Reading mutations in a minibinder, one variant at a time

The target is the W2 domain of probable eukaryotic translation initiation factor 5-2 from Arabidopsis thaliana.

Target sequence: ENPPPQEKNLVQDMKEYLKKGSPISALKSFISSLSEPPQDIMDALFNALFDGVGKGFAKEVTKKKNYLAAAATMQEDGSQMHLLNSIGTFCGKNGNEEALKEVALVLKALYDQDIIEEEVVLDWYEKGLTGADKSSPVWKNVKPFVEWLQSAESESEEE

Starting binder sequence: NKLSKAEKFMQAMANEIYDELVDEMDAAEDKEEQQLAFMALILLLRILEIYANADTSEEGKRKIAMYMREFMKAYKQLKKVQKRLRKENGQ

Every structure here, and every verdict on whether binding rises, falls or holds, is computed rather than measured.

Variant 1. Problem: Are K31E and Y67W in the binder a good idea or a bad idea for binding? Solution: A good idea; predicted affinity rises, and both are carried forward. On binder helix 2, Lys31 lies against target Glu147, whereas Glu31 forms a salt bridge with target Lys143. That pairing may outweigh repulsion from Glu147, but a contribution from Y67W on helix 3 cannot be excluded, although neither ring makes steady target contact.

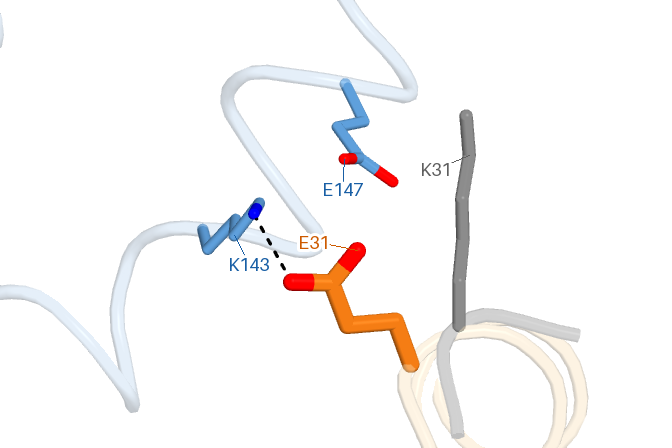
K31E beside target Lys143 and Glu147, with the old side chain gray, the new one orange and target residues blue. Each close-up shows one of several predicted models, with close polar atoms joined by dashes; the text counts only contacts that most of the models share.

Variant 2. Problem: What is the predicted binding consequence of L41G with A54N? Solution: Decline. Binder Leu41 rests against target Leu105, which glycine, having no side chain, hardly reaches. Binder loop position 54 has no lasting contact either way. Lost hydrophobic packing is a possible cost in this setting, even though binder Met25 gains contact with target Ala104 and Leu105.

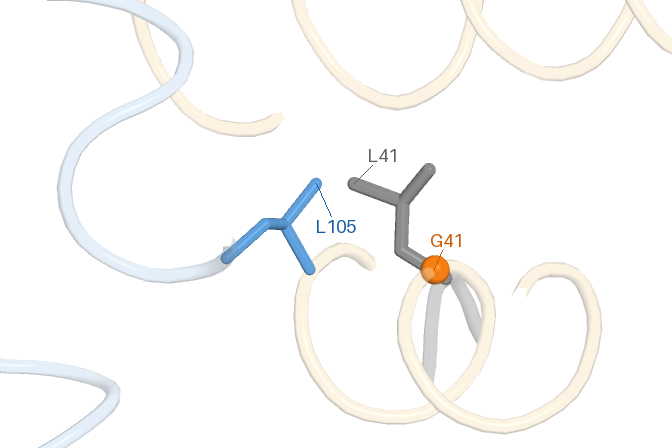
L41G beside target Leu105.

Variant 3. Problem: Is the variant with R69S and K76A worse at binding than the best design so far? Solution: Yes, it is predicted to be far worse, and it cannot be placed reliably on the target. Binder Arg69 and Lys76 sit on helix 3 without steady target contacts, so the interface does not explain the drop.

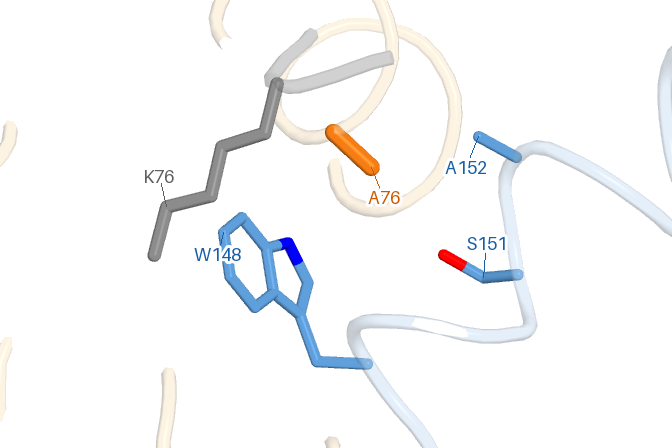
K76A, with the old binder overlaid on the new pose, near target Trp148, Ser151 and Ala152.

Variant 4. Problem: What do I42W and L45I do to complex formation? Solution: It is predicted to be strongly disfavoured. On binder helix 2, Ile42 fits against target Lys108 and Trp148, while Trp42 keeps only Lys108. Binder Ile45 meets target Leu105 more fully than Leu45 does, but binder Asp26 loses its backbone hydrogen bond to target Lys140. The bulky indole may fit poorly, though the mutations are not tested separately.

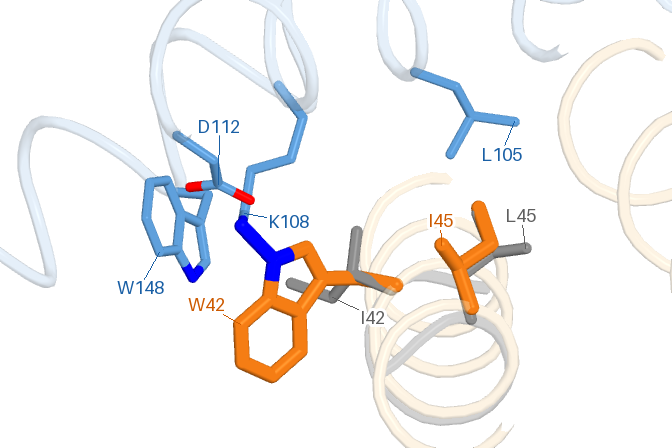
I42W and L45I among target Leu105, Lys108, Asp112 and Trp148.

Variant 5. Problem: Would E16N, D23E, E31K and M66K strengthen the binder's grip? Solution: No, the modelled grip weakens. Returning binder position 31 to lysine removes the salt bridge with target Lys143. On helix 1, binder Glu23 preserves the bridge that Asp23 makes to target Lys101, but brings its negative charge near target Glu98. Either electrostatic change could contribute; binder positions 16 and 66 make no steady contact.

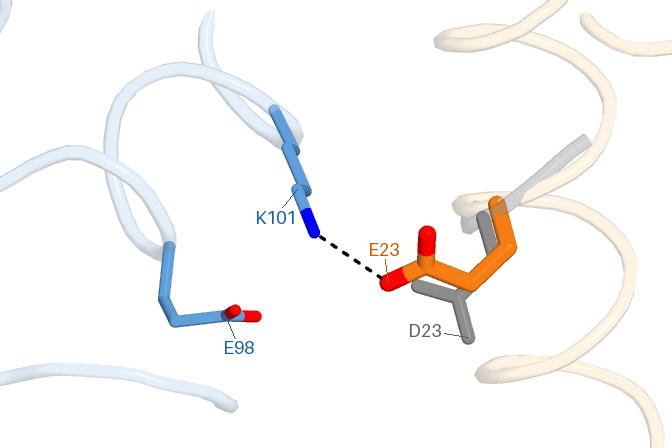
D23E beside target Glu98 and Lys101.

Variant 6. Problem: Do D26W and M39Y give better affinity than the best design so far? Solution: No, predicted affinity is poorer. Binder Asp26, on helix 1, hydrogen bonds to target Lys140 and Asn141. Trp26 instead bonds to the backbone of target Lys101 and covers Lys101, Asn141 and Pro144, while binder Val22 and Asp23 lose their hold on Lys101. Binder Tyr39 only grazes target Trp148, where Met39 packs. The larger rings may disrupt more than they add.

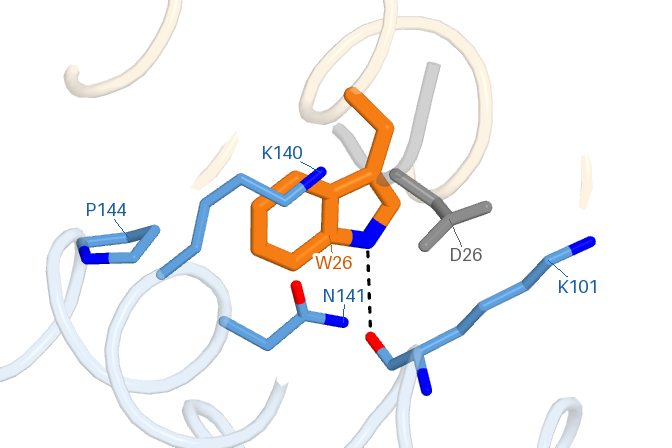
D26W among target Lys101, Lys140, Asn141 and Pro144.

Variant 7. Problem: Y18N with F38Y: good idea or bad idea for binding? Solution: Bad idea; predicted binding drops sharply, and no dependable pose emerges. Binder Tyr18 hydrogen bonds to target Glu102 and leans on Leu105, while binder Phe38 nestles among target Ala104, Leu105, Pro144, Phe145 and Trp148. Asparagine may be too short for the first job, and a hydroxyl may be costly to bury in the largely hydrophobic second site. Either could be responsible.

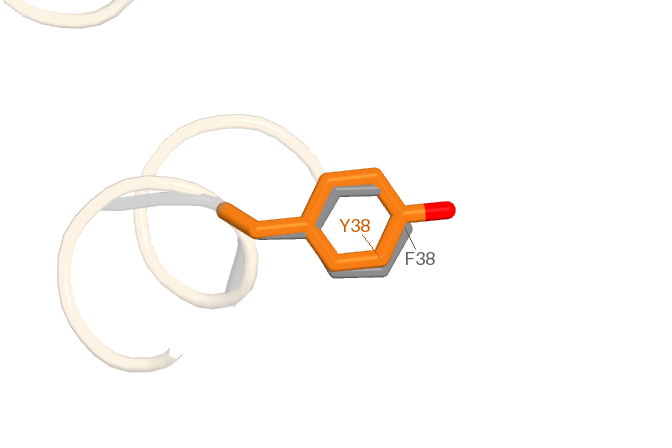
F38Y, with the old binder overlaid on the new pose and no target residue near enough to draw.

Variant 8. Problem: Which verdict describes the expected effect of M25S and D26Y on binding? Solution: Decline. Binder Tyr26 keeps the backbone hydrogen bond to target Lys140 and adds packing against Leu100, but lacks aspartate's hydrogen bond to target Asn141. Binder position 25 only brushes the target with either side chain. As with tryptophan at 26, extra surface may be a poor trade for that polar contact, though losing methionine could also matter.

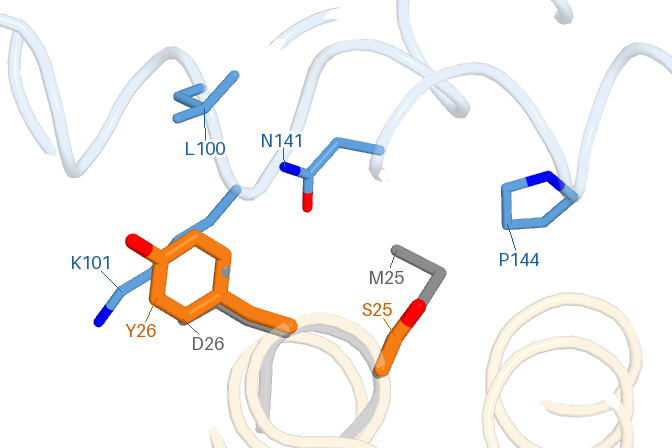
D26Y and M25S near target Leu100, Lys101, Asn141 and Pro144.

Variant 9. Problem: Does the variant with E29K, M39I, L41G and K76A bind worse than the best design so far? Solution: No, it is predicted to bind better, and all four are carried forward. Binder Ile39 gives up methionine's contact with target Trp148, and Gly41 largely releases target Leu105. However, binder Met25 now packs against Leu105, and target Lys59 gains a hydrogen bond from binder Asn15 and packing from Tyr18. Binder positions 29 and 76 have no steady contact. Helix 1 may settle more favourably, but no single mutation earns the credit: L41G and K76A each appear earlier in poorer variants.

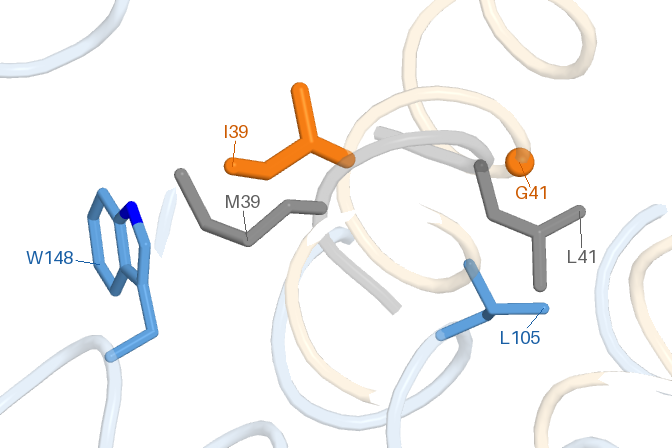
L41G and M39I beside target Leu105 and Trp148.

Variant 10. Problem: How does complex formation respond to V22H and E31N? Solution: It is predicted to be heavily disfavoured, with the binder in a different pose. Binder Val22 fits against target Lys101 and Glu102, and binder Glu31, by now without its salt bridge, touches target Glu147. Neither replacement holds a steady contact. Histidine may be too large or polar for valine's place on helix 1, although E31N could share the blame.

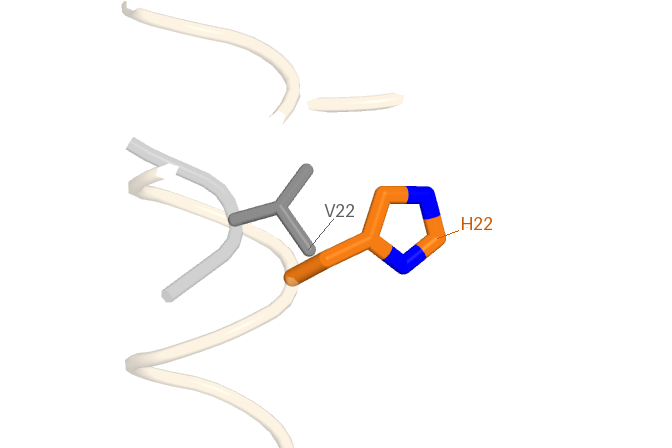
V22H, with the old binder superimposed on the new pose and no target residue within drawing range.

Variant 11. Problem: Would Q34K and L45H tighten the binder's hold? Solution: No, the predicted hold is much weaker, and the pose becomes uncertain. On binder helix 2, Gln34 rests on target Pro144, and Leu45 now lies against target Ala58, Lys59 and Thr62. A polar ring may replace leucine's packing poorly, and added positive charge may be unwelcome on this lysine-rich surface.

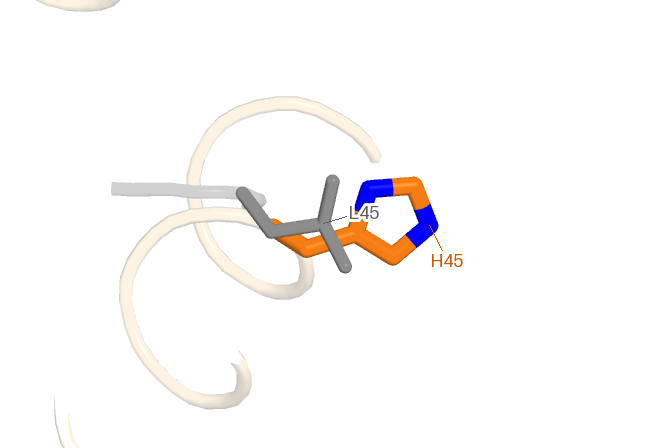
L45H, with the old binder overlaid on the new pose and no target residue close enough to show.

Variant 12. Problem: Do N15W, V22H, M66R and W67K raise affinity above that of the best design so far? Solution: No, computed affinity is far poorer, with no trustworthy placement. The mutations replace binder Asn15, which hydrogen bonds to target Lys59, and again put histidine at the closely packed position 22. On helix 3, binder Met66 has no steady contact and Trp67 only skims target Glu157. The helix 1 changes are the more direct suspects, but none is isolated.

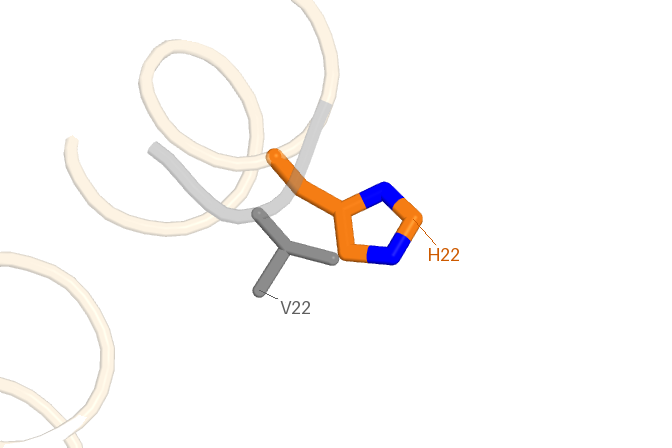
V22H in an overlay of the old binder on the new pose, with no target residue near enough to draw.

Variant 13. Problem: Is combining D19K, V22H, G41W and W67R a good or bad idea? Solution: A bad idea; expected binding falls steeply, and no reliable complex is found. Binder Asp19, Gly41 and Trp67 lightly touch target Lys59, Leu105 and Glu157, respectively. Lysine at 19 could repel Lys59, and tryptophan at 41 could crowd Leu105. Every variant carrying V22H fares much worse, which casts suspicion on it without proving the case.

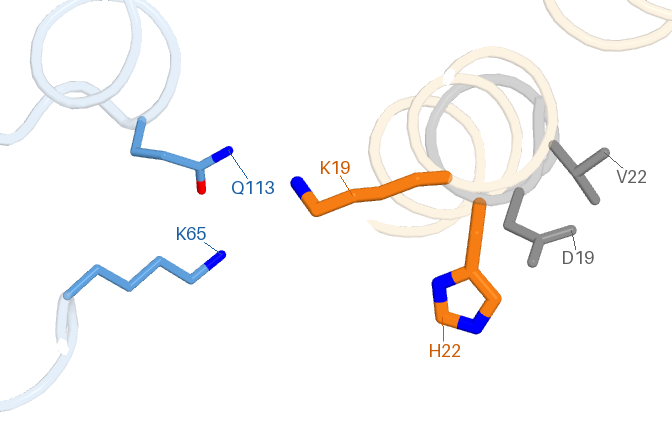
V22H and D19K, with the old binder overlaid on the new pose, near target Lys65 and Gln113.

Variant 14. Problem: What is predicted for binding with D26F, Q34K, L45H and W67Y? Solution: Decline, and a large one. Binder Phe26 touches target Lys101 and Asn141 but loses aspartate's hydrogen bonds and its salt bridge to target Lys140. Binder His45 keeps target Ala58 and hydrogen bonds to Thr62, yet it lets go of target Lys59, as do binder Asn15 and Tyr18. Binder Lys34 still meets target Pro144, and Tyr67 has no steady contact. Salt bridges gained elsewhere, including binder Glu31 to target Lys143, apparently cannot compensate.

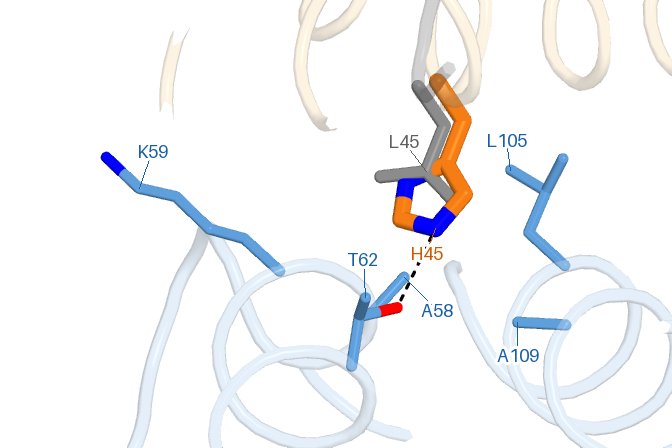
L45H among target Ala58, Lys59, Thr62, Leu105 and Ala109.

Variant 15. Problem: Is the variant with G41L, I42T, M66K and A76E a poorer binder than the best design so far? Solution: Yes, far poorer by prediction, and its pose is unreliable. Binder Ile42 lies against target Leu105 and Lys108, Gly41 scarcely reaches Leu105, and binder positions 66 and 76 start without steady contacts. Restoring leucine might crowd the adjusted interface, but the contacts cannot identify a cause.

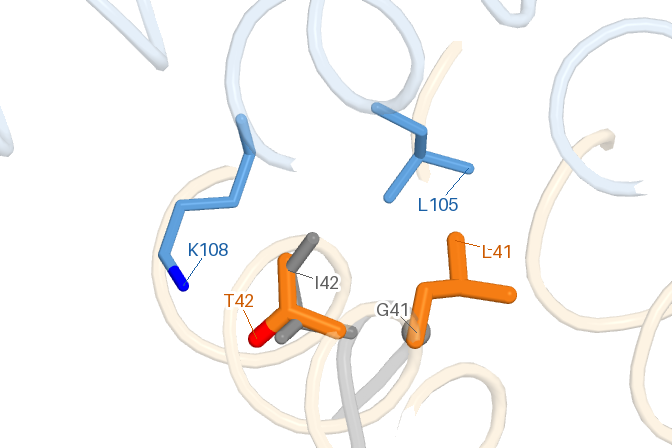
I42T and G41L beside target Leu105 and Lys108.

Variant 16. Problem: What outcome do you expect for complex formation with I42T and R69S? Solution: It is predicted to be strongly disfavoured, again without a dependable pose. Threonine offers less hydrophobic surface to target Leu105 and Lys108 than binder Ile42 does. Yet R69S also accompanies the large drop in variant 3, so binder Arg69 may matter indirectly, perhaps to the fold, despite lacking a steady target contact.

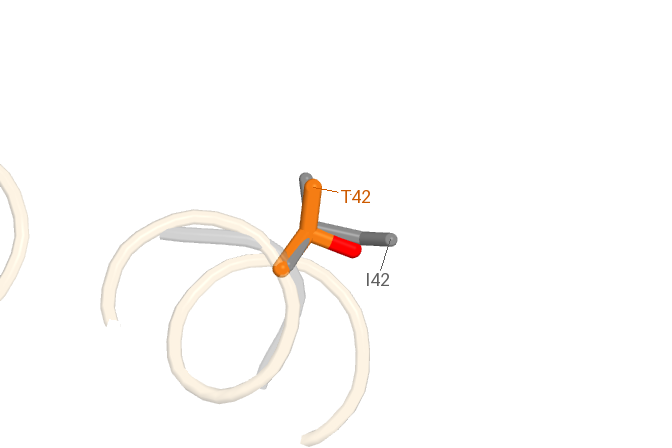
I42T, with the old binder superimposed on the new pose and no target residue close enough to draw.

Variant 17. Problem: Would F9E and I42T strengthen the grip on the target? Solution: Yes, modelled binding strengthens, and both are carried forward. Binder Thr42 retains isoleucine's contacts with target Leu105 and Lys108, so threonine can fit here. Position 9 on binder helix 1 makes no steady contact before or after, and binder Asp26 loses its bonds to target Lys140. The contacts do not explain the gain.

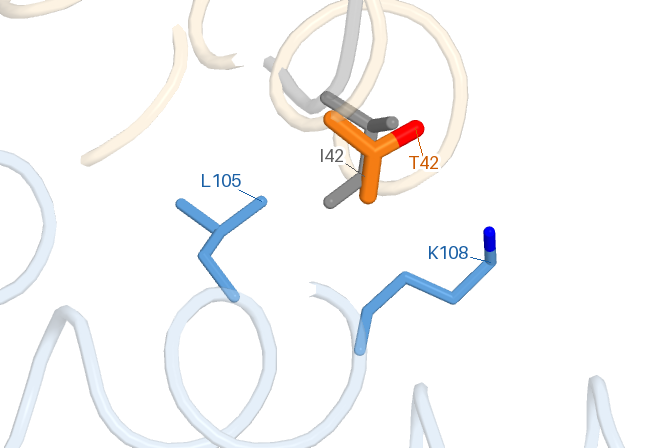
I42T beside target Leu105 and Lys108.

Variant 18. Problem: Do D23E, E24Q, A27E and E70Q give better affinity than the best design so far? Solution: No, predicted affinity is about equal, and they are not kept. Binder Glu23, like Asp23, pairs with target Lys101 while lying near Glu98, which suggests either acid can serve. Binder positions 24 and 27 make no steady contact, and a new hydrogen bond from binder Gln70 to the backbone of target Glu159 brings no evident net benefit.

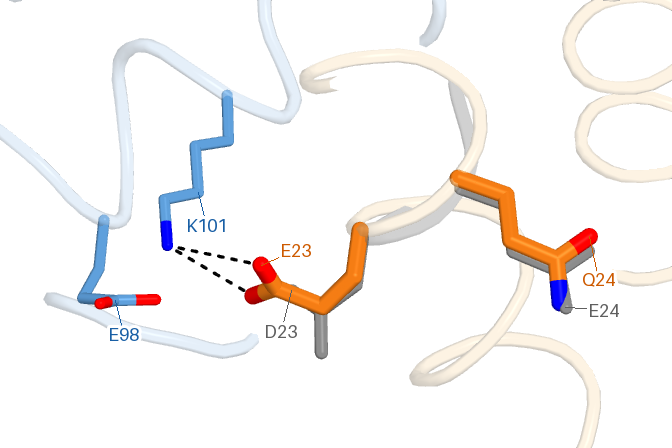
D23E and E24Q near target Glu98 and Lys101.

The best design overall is variant 17, which carries F9E, E29K, K31E, M39I, L41G, I42T, Y67W and K76A. It is predicted to bind far better than the start, with a confidently modelled interface.

Final binder sequence: NKLSKAEKEMQAMANEIYDELVDEMDAAKDEEEQQLAFIAGTLLLRILEIYANADTSEEGKRKIAMWMREFMKAYAQLKKVQKRLRKENGQ

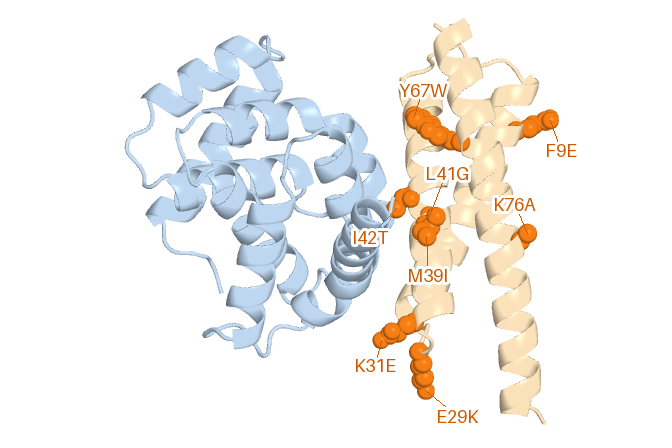
The whole final complex, with the target pale blue, the binder pale orange and side chains that differ from the start as orange spheres.

What does this target want from a binder? The predictions favour a hydrophobic centre, with binder Phe38 set among target Ala104, Leu105, Lys108, Pro144, Phe145 and Trp148. Binder Tyr18, Met25 and a compact, branched residue at 42 also gather around target Leu105. To the sides, the favoured designs keep a small nonpolar Val22 against target Lys101 and Glu102, and an aliphatic Leu45, which ends up against target Ala58, Lys59 and Thr62. Glycine at binder position 41 suits some combinations only.

Around that centre, the predictions favour matched polar partners. Binder Asp19, Asp23 and Glu49 pair with target Lys59, Lys101 and Lys65, respectively, and binder Arg46 with target Asp112. Hydrogen bonds run from binder Asn15, Tyr18, Asp26 and Gln35 to target Lys59, Glu102, Asn141 and the Pro144 backbone, in that order.

Because the mutations come in groups, the cautions are inferences. The predictions argue against histidine at binder position 22, aromatic rings at 26, tryptophan at 41 or 42, serine at 69, and the pairs Y18N with F38Y and Q34K with L45H. They favour preserving close packing and polar partnerships over adding bulk at the interface.